# Interface Mutations in a Minibinder Against a TfoX Domain Protein

The target is a TfoX N-terminal domain-containing protein from an unclassified Anaerotruncus.

Target sequence: MASTPDFMQFVEEQLREAGAISHYKMMGDYVVYCDLKVVGAVCGNQFYIKRLPVSEPFFPNATPVAPTGGKDTHFLVENLEDTAFLAQLVRAVCDALPPPKPKKRKEKAT

Starting minibinder sequence: SNLNLSKEELKEYAREAPEQFEEGDFSSEDEVEFFFGKRLQVVKAYLGKKKVKKAEKLFKRIRIYLKQGDIKKMKKLGKEFLKIYFEAIAKALQ

A model of the two together, with the target as the first chain:
Amino acid sequence: MASTPDFMQFVEEQLREAGAISHYKMMGDYVVYCDLKVVGAVCGNQFYIKRLPVSEPFFPNATPVAPTGGKDTHFLVENLEDTAFLAQLVRAVCDALPPPKPKKRKEKAT
Amino acid sequence: SNLNLSKEELKEYAREAPEQFEEGDFSSEDEVEFFFGKRLQVVKAYLGKKKVKKAEKLFKRIRIYLKQGDIKKMKKLGKEFLKIYFEAIAKALQ
Repeated sequence: MASTPDFMQFVEEQLREAGAISHYKMMGDYVVYCDLKVVGAVCGNQFYIKRLPVSEPFFPNATPVAPTGGKDTHFLVENLEDTAFLAQLVRAVCDALPPPKPKKRKEKAT
Repeated sequence: SNLNLSKEELKEYAREAPEQFEEGDFSSEDEVEFFFGKRLQVVKAYLGKKKVKKAEKLFKRIRIYLKQGDIKKMKKLGKEFLKIYFEAIAKALQ
């Protein structure tokens, strides 16, 4: 089942303390960016953060998942109400990623 | 597994695929995984093993050329992948 625009908007609101949050819609779901770097995805009205060495400590008891393909690429972020946790998580992931490359395609910002 | 896509969703996703493919710079592995990975789910839902294996093989090769920076070959294989994807869409819309 695809994701709703209202859910994507809610996720962006909950992540806004981490940085400049934006998204791009594909097949009813969304790629999620922080400071123009891909940090995760919204699929099936759930938010998934990229699995990196820096994000693993945030999920000590979770099994990694693959919402759009690959294997063990993401963690499901079950708690979307704790904005301080989300800001720390997303900022850690974003800071660990290389600078974004210039894009010709305009990205949708919120 | 079963994808419960409506005919309107299938038509929408079919229309957006060429535009996103041609306008995508695919500068990151995440965008390639999102674009092709989601569409592979449709291929798996509506086509048989032989077509699924062909699509999986194409996707694997797309990742390799992306990693090598060979965007021309990656896009050539992407077009072949999309032909299979549109076959799956057509099957689903029957």

All structures and effects on binding described here are computed rather than measured.

## The two contact helices and their connecting loop

The first design has aspartate in place of the binder's Glu23, a helix 1 residue with no persistent target contact. Predicted binding is essentially unchanged, and the starting design remains the parent sequence. Aspartate keeps the negative charge and only grazes target Arg105.

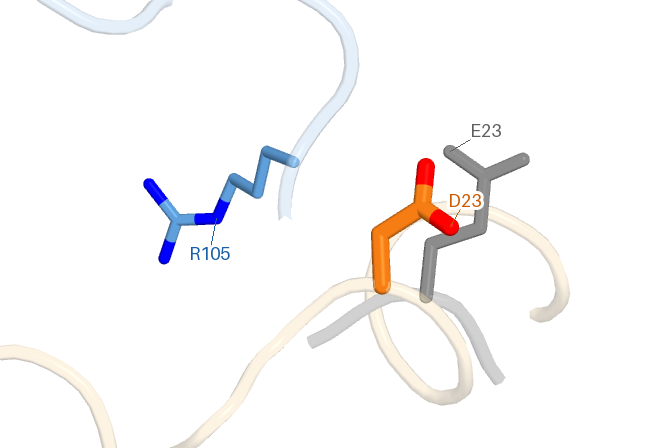
Aspartate in place of Glu23 near target Arg105, with the old side chain gray, the new one orange and the target blue. The close-ups each come from a single predicted structure, whose polar contacts are dashed; the text goes by what most predictions agree on, which may be fewer bonds.

The next design puts isoleucine in place of Glu16, tyrosine in place of Ser28, leucine in place of Phe34 and leucine in place of Val42. Glu16 hydrogen-bonds to the target's Met27 backbone, Ser28 and Val42 are peripheral, and Phe34 sits among target Met26, Asp29, Tyr30, Val31, Ala41, Cys43 and Thr68. Predicted binding is much weaker, and the mutations are discarded. No reliable binding arrangement emerges, so poorer filling of the Phe34 pocket is only a plausible explanation.

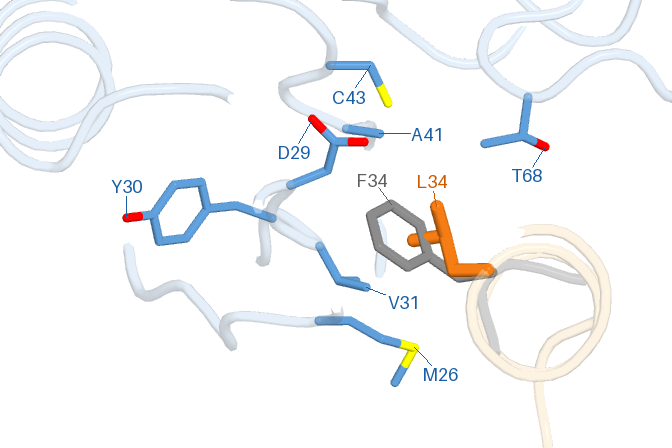
Leucine in place of Phe34, among target residues including Met26, Tyr30, Val31 and Cys43.

Methionine in place of Phe34 comes with threonine in place of Ser28, glutamine in place of Glu33 and glutamate in place of Lys38. Glu33 brushes target Thr68, while Lys38 forms a salt bridge with target Asp29. The modelled interface deteriorates, and the parent sequence stands. Methionine reaches only part of the pocket, and Glu38 brings a like charge beside target Asp29. Either could outweigh the new hydrogen bonds from Gln33 to the target backbone at Thr68 and Gly69.

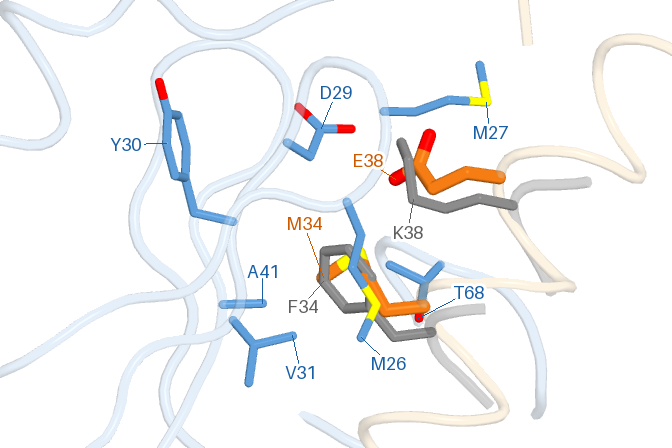
Methionine in place of Phe34 and glutamate in place of Lys38, with target Met26, Asp29, Val31 and Thr68.

Another design combines tyrosine in place of Glu16, glutamate in place of Ser27, tyrosine in place of Phe35 and serine in place of Gly37. The original residues meet target Met27, Lys101, Met26 and, faintly, Thr68, respectively. This combination is predicted to weaken binding greatly and is dropped. The binder shifts, and Tyr16 rests on target Lys25 without the former backbone hydrogen bond. Added bulk may displace the helices, although no single mutation is isolated.

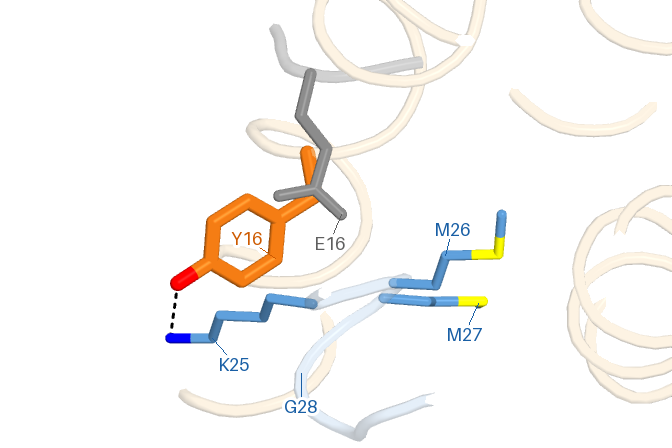
Tyrosine in place of Glu16, beside target Lys25, Met26, Met27 and Gly28.

A single mutation places glutamine in place of Gly37, where helix 2 just skims target Thr68. Predicted binding is stronger, and Gln37 enters the parent sequence. Its side chain lies against target Thr68 and Gly69, probably covering loop surface that glycine cannot reach.

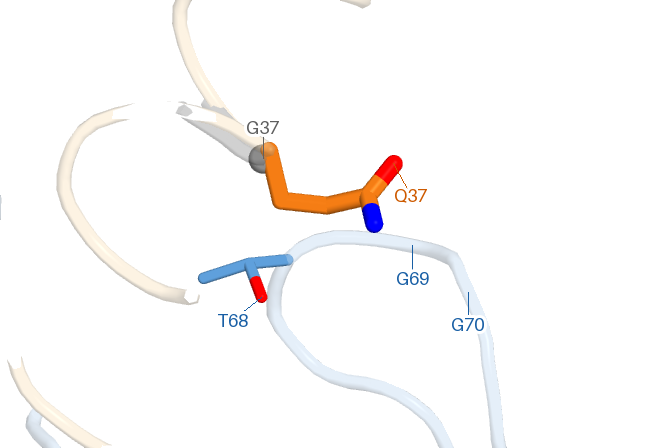
Glutamine in place of Gly37, beside target Thr68, Gly69 and Gly70.

On this background come isoleucine in place of Glu9, histidine in place of Tyr13, aspartate in place of Glu16 and arginine in place of Lys38. Glu9 grazes target Ala2, Tyr13 and Glu16 hydrogen-bond to the target's Met27 backbone, and Lys38 pairs with target Asp29. The design is predicted to bind far more weakly and is set aside. Arg38 preserves the salt bridge and His13 bonds to the target's Gly28 backbone, but Asp16 loses contact and Gln37 leaves target Thr68. Shorter side chains on helix 1 may contribute to the loss.

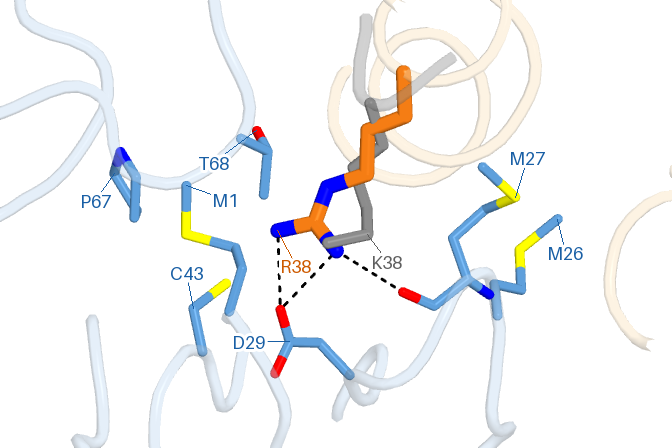
Arginine in place of Lys38, with target Met27, Asp29 and Thr68 among its neighbours.

## The scaffold and the pocket rim

The following design has lysine in place of Arg15, arginine in place of Lys60, valine in place of Ile71 and leucine in place of Ile89. None of these positions consistently meets the target. Predicted binding stays about level, so the parent sequence is retained. The new residues also remain off the interface, and their similar chemistry probably preserves the fold.

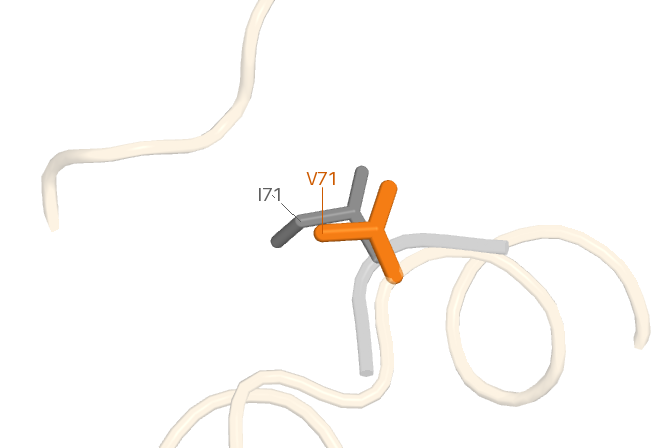
Valine in place of Ile71, with no target residue close enough to show.

Aspartate in place of Glu23, still without a stable partner, is now tested alongside Gln37. There is no appreciable change in predicted binding, and the mutation is not kept. Asp23 again makes only glancing contact with target Arg105, while binder Ser27 leaves target Lys101 at little apparent cost.

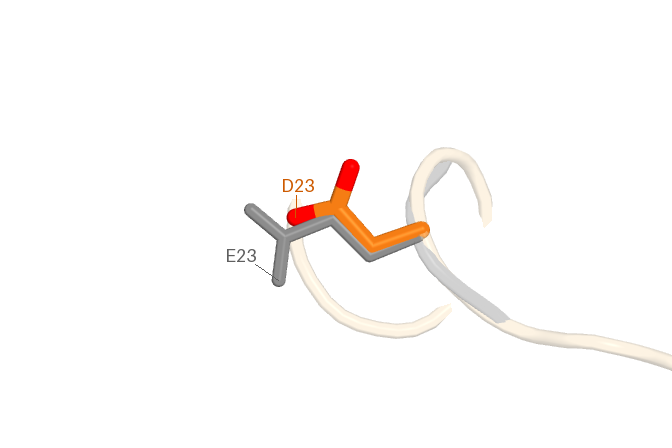
Aspartate in place of Glu23, with no target residue near enough to be drawn.

Arginine in place of Gln37 is combined with methionine in place of Leu40, glutamine in place of Arg61 and glutamate in place of Lys76. Of the old residues, only Gln37 engages the target, at Thr68 and Gly69. The design is predicted to bind about as tightly as the parent sequence, which stays. Arg37 extends to target Gly70 and hydrogen-bonds to the Gly69 backbone, but the added contacts bring no evident net benefit.

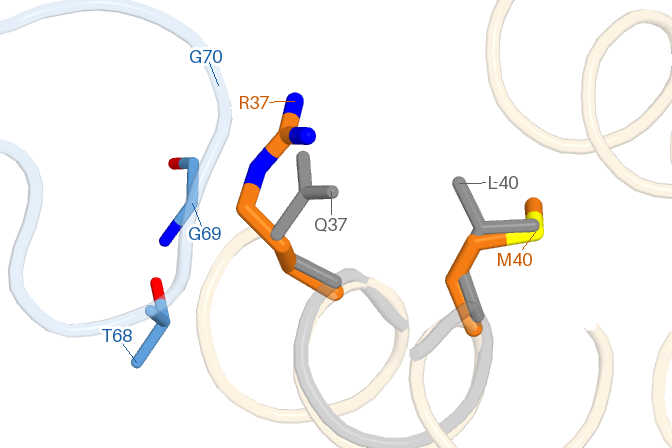
Arginine in place of Gln37 and methionine in place of Leu40, near target Thr68, Gly69 and Gly70.

The next mutations are histidine in place of Tyr13, phenylalanine in place of Glu31, glycine in place of Gln41 and serine in place of Tyr85. Tyr13 covers target Met27 and Gly28, and Glu31 hydrogen-bonds to target Tyr33 and pairs with target Arg105; the others make marginal contact. Predicted binding is weaker, and none is retained. Phe31 lies against target Tyr24 and Met26 but cannot replace the polar bonds, while His13 touches only target Met27. Glycine may also destabilize helix 2.

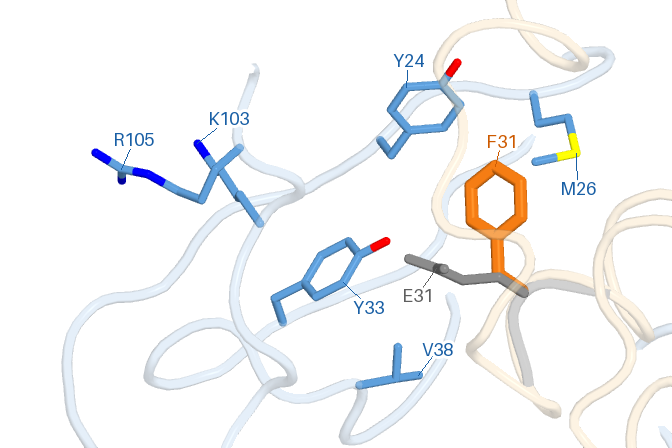
Phenylalanine in place of Glu31, with target Tyr24, Met26, Tyr33 and Arg105.

A further design carries arginine in place of Tyr13, valine in place of Phe34, isoleucine in place of Gln37 and phenylalanine in place of Tyr85. Between them, the old residues contact the target's Met27 turn, its pocket and its Thr68 loop. The modelled interface deteriorates sharply, and the design is abandoned. The binder cannot be placed with confidence, leaving its contacts unknown. Valine is a likely contributor, being much smaller than phenylalanine and less suited to a helix.

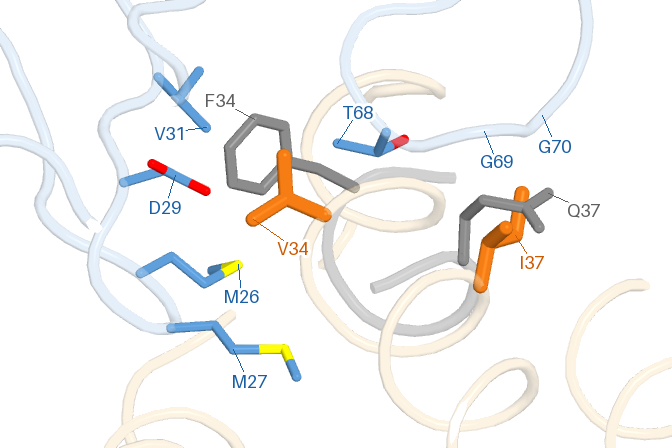
Valine in place of Phe34 and isoleucine in place of Gln37, with target Met26, Val31, Thr68 and Gly69.

## The end of helix 1 and the adjoining loop

Lysine in place of Pro18 and aspartate in place of Glu23 accompany asparagine in place of both Ser27 and Ser28. Neither helix position has a lasting target contact, whereas Ser27 rests on target Lys101 and Ser28 brushes target Val38. Together the mutations are predicted to strengthen binding, and all pass into the parent sequence. Asn27 adds a hydrogen bond from its backbone to target Lys101, and Glu16 settles against target Met26, though Tyr13 loses its hydrogen bond. A better seated loop or the removal of a helical proline may explain the gain; Asp23 alone makes little difference in the earlier designs.

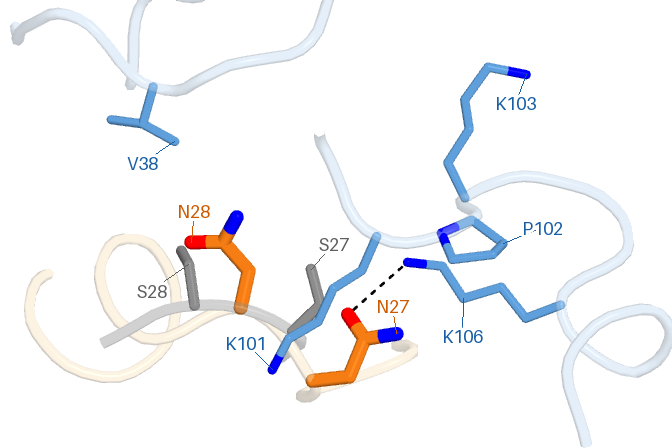
Asparagine in place of Ser27 and Ser28, near target Val38, Lys101 and Lys103.

The next design has asparagine in place of Gln20, serine in place of Asn27, arginine in place of Gln37 and glutamate in place of Lys76. Gln20 hydrogen-bonds to target Tyr24 and the Lys25 backbone, Asn27 and Gln37 hold their target loops, and Lys76 lies off the interface. Predicted binding is far weaker, so the parent sequence is unchanged. Asn20 keeps target Tyr24 but loses the Lys25 backbone, while Ser27 still bonds to target Lys101. Since Arg37 and Glu76 are tolerated in an earlier combination, suspicion falls on positions 20 and 27, although the modest contact changes do not fully explain so large an effect.

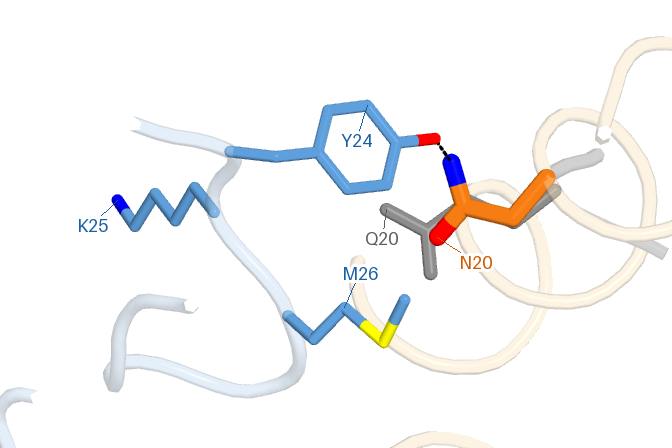
Asparagine in place of Gln20, beside target Tyr24, Lys25 and Met26.

Glutamate in place of Gln20 is then joined by leucine in place of Gly24 and lysine in place of both Ile64 and Gln68. Only Gln20 has steady partners, target Tyr24 and Lys25. This design is predicted to bind more tightly and becomes the parent sequence. Glu20 lies along target Met26 and hydrogen-bonds to the Met27 backbone, a bond that Glu16 gives up, while Leu24 just reaches target Met26. Binder Asp23 now bonds to target Tyr24 and binder Glu19 meets target Lys108, although Asn27 loses its backbone bond. The gain may reflect this rearrangement as a whole.

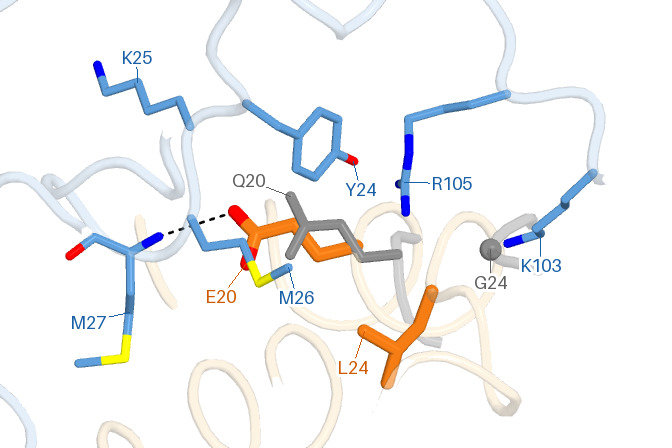
Glutamate in place of Gln20 and leucine in place of Gly24, with target Tyr24, Met26, Met27 and Arg105.

Asparagine in place of Glu20 is tested with glycine in place of Gln37 and alanine in place of both Arg39 and Gly78. Glu20 and Arg39 contact target Met27, Gln37 covers target Thr68 and Gly69, and Gly78 has no regular partner. The set is predicted to weaken binding and is not adopted. Asn20 bonds to target Tyr24 and the Lys25 backbone, Ala39 still meets target Met27, and Gly37 surrenders most of the loop contact. Reversing the favorable mutation at position 37 probably contributes, despite new salt bridges from binder Glu12 and Glu16 to target Lys25.

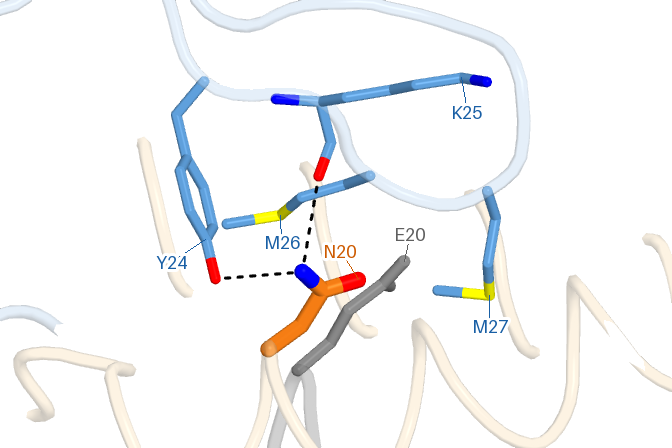
Asparagine in place of Glu20, beside target Tyr24, Lys25, Met26 and Met27.

## Acidic residues facing the target's basic surface

Another design introduces tyrosine in place of Glu20, lysine in place of both Leu24 and Asp25, and glutamate in place of Asp30. Glu20 and, lightly, Leu24 meet target Met26, Asp25 lies against target Lys103, and Asp30 pairs with target Lys50. The modelled interface deteriorates markedly, and the parent sequence is kept. Glu30 preserves the salt bridge, but the binder moves, Tyr20 lacks the bond to the target's Met27 backbone, and binder Lys25 disengages. The bulky ring and repulsion between the new lysines and the target's basic tail are both possible causes.

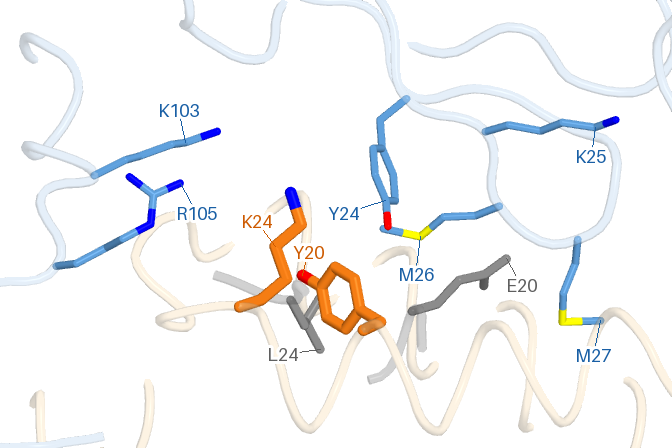
Tyrosine in place of Glu20 and lysine in place of Leu24, with target Tyr24, Met26, Lys103 and Arg105.

Proline in place of Asp25 comes with arginine in place of Asp30, leucine in place of Glu31 and tryptophan in place of Phe34. The acidic residues face target Lys103, Lys50 and Arg105, respectively, and Phe34 occupies the pocket. Predicted binding is much weaker, and the design is discarded. With no dependable model of the complex, the cause is uncertain, but the mutations remove complementary charges and tryptophan may fit the pocket poorly.

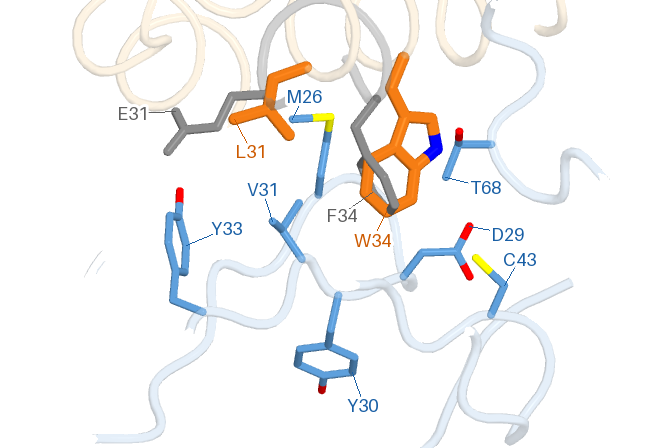
Tryptophan in place of Phe34 and leucine in place of Glu31, with target Met26, Val31, Tyr33 and Cys43.

Glutamine in place of Asp25 alters only the loop residue that rests on target Lys103. Predicted binding is much the same, and aspartate is retained. Gln25 moves onto target Arg105, and binder Asn27 regains its hold on target Lys101, suggesting that this loop can accommodate the loss of one charge.

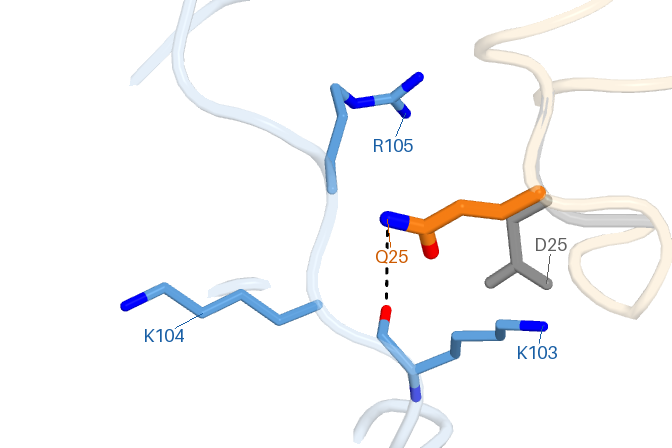
Glutamine in place of Asp25, near target Lys103, Lys104 and Arg105.

## The interface as a whole

The best design overall carries Lys18, Glu20, Asp23, Leu24, Asn27, Asn28, Gln37, Lys64 and Lys68. It is predicted to bind far more tightly than the starting design, and its interface is modelled with confidence.

Final sequence: SNLNLSKEELKEYAREAKEEFEDLDFNNEDEVEFFFQKRLQVVKAYLGKKKVKKAEKLFKRIRKYLKKGDIKKMKKLGKEFLKIYFEAIAKALQ

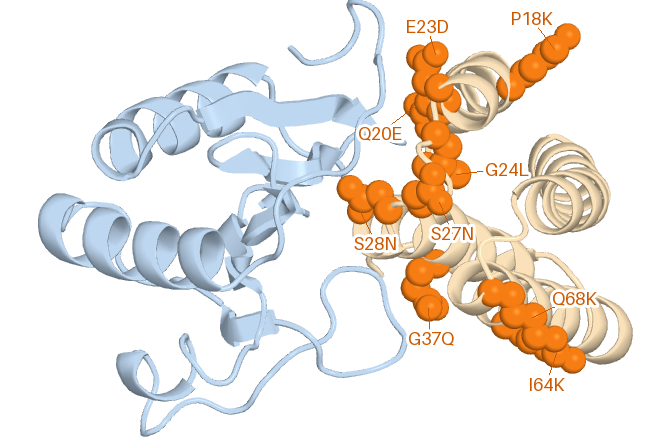
The whole final complex, with the target pale blue, the binder pale orange and side chains that differ from the start as orange spheres.

The predictions favor a binder anchored by helix 2, with phenylalanine at position 34 in the pocket lined by target Met26, Val31, Ala41 and Cys43. Complementary charges surround it: binder Asp30, Glu31 and Lys38 pair with target Lys50, Arg105 and Asp29, respectively. Position 37 benefits from a side chain long enough to cover the target's Thr68 loop, glutamine there being the only gain isolated by a single mutation. Binder Tyr13, Phe35 and Arg39 enclose target Met26 and Met27, while glutamate or glutamine at position 20 reaches the neighbouring target backbone. Binder Glu19, Asp23 and Asp25 suit the target's basic tail, although position 25 also accepts glutamine.

The predictions disfavor designs that replace Phe34 or Tyr13, put asparagine or tyrosine at position 20, remove or reverse the charges around the pocket, or add lysines to the loop facing the tail. Each of these cautions rests on combined mutations, so the cost of any one substitution remains an inference.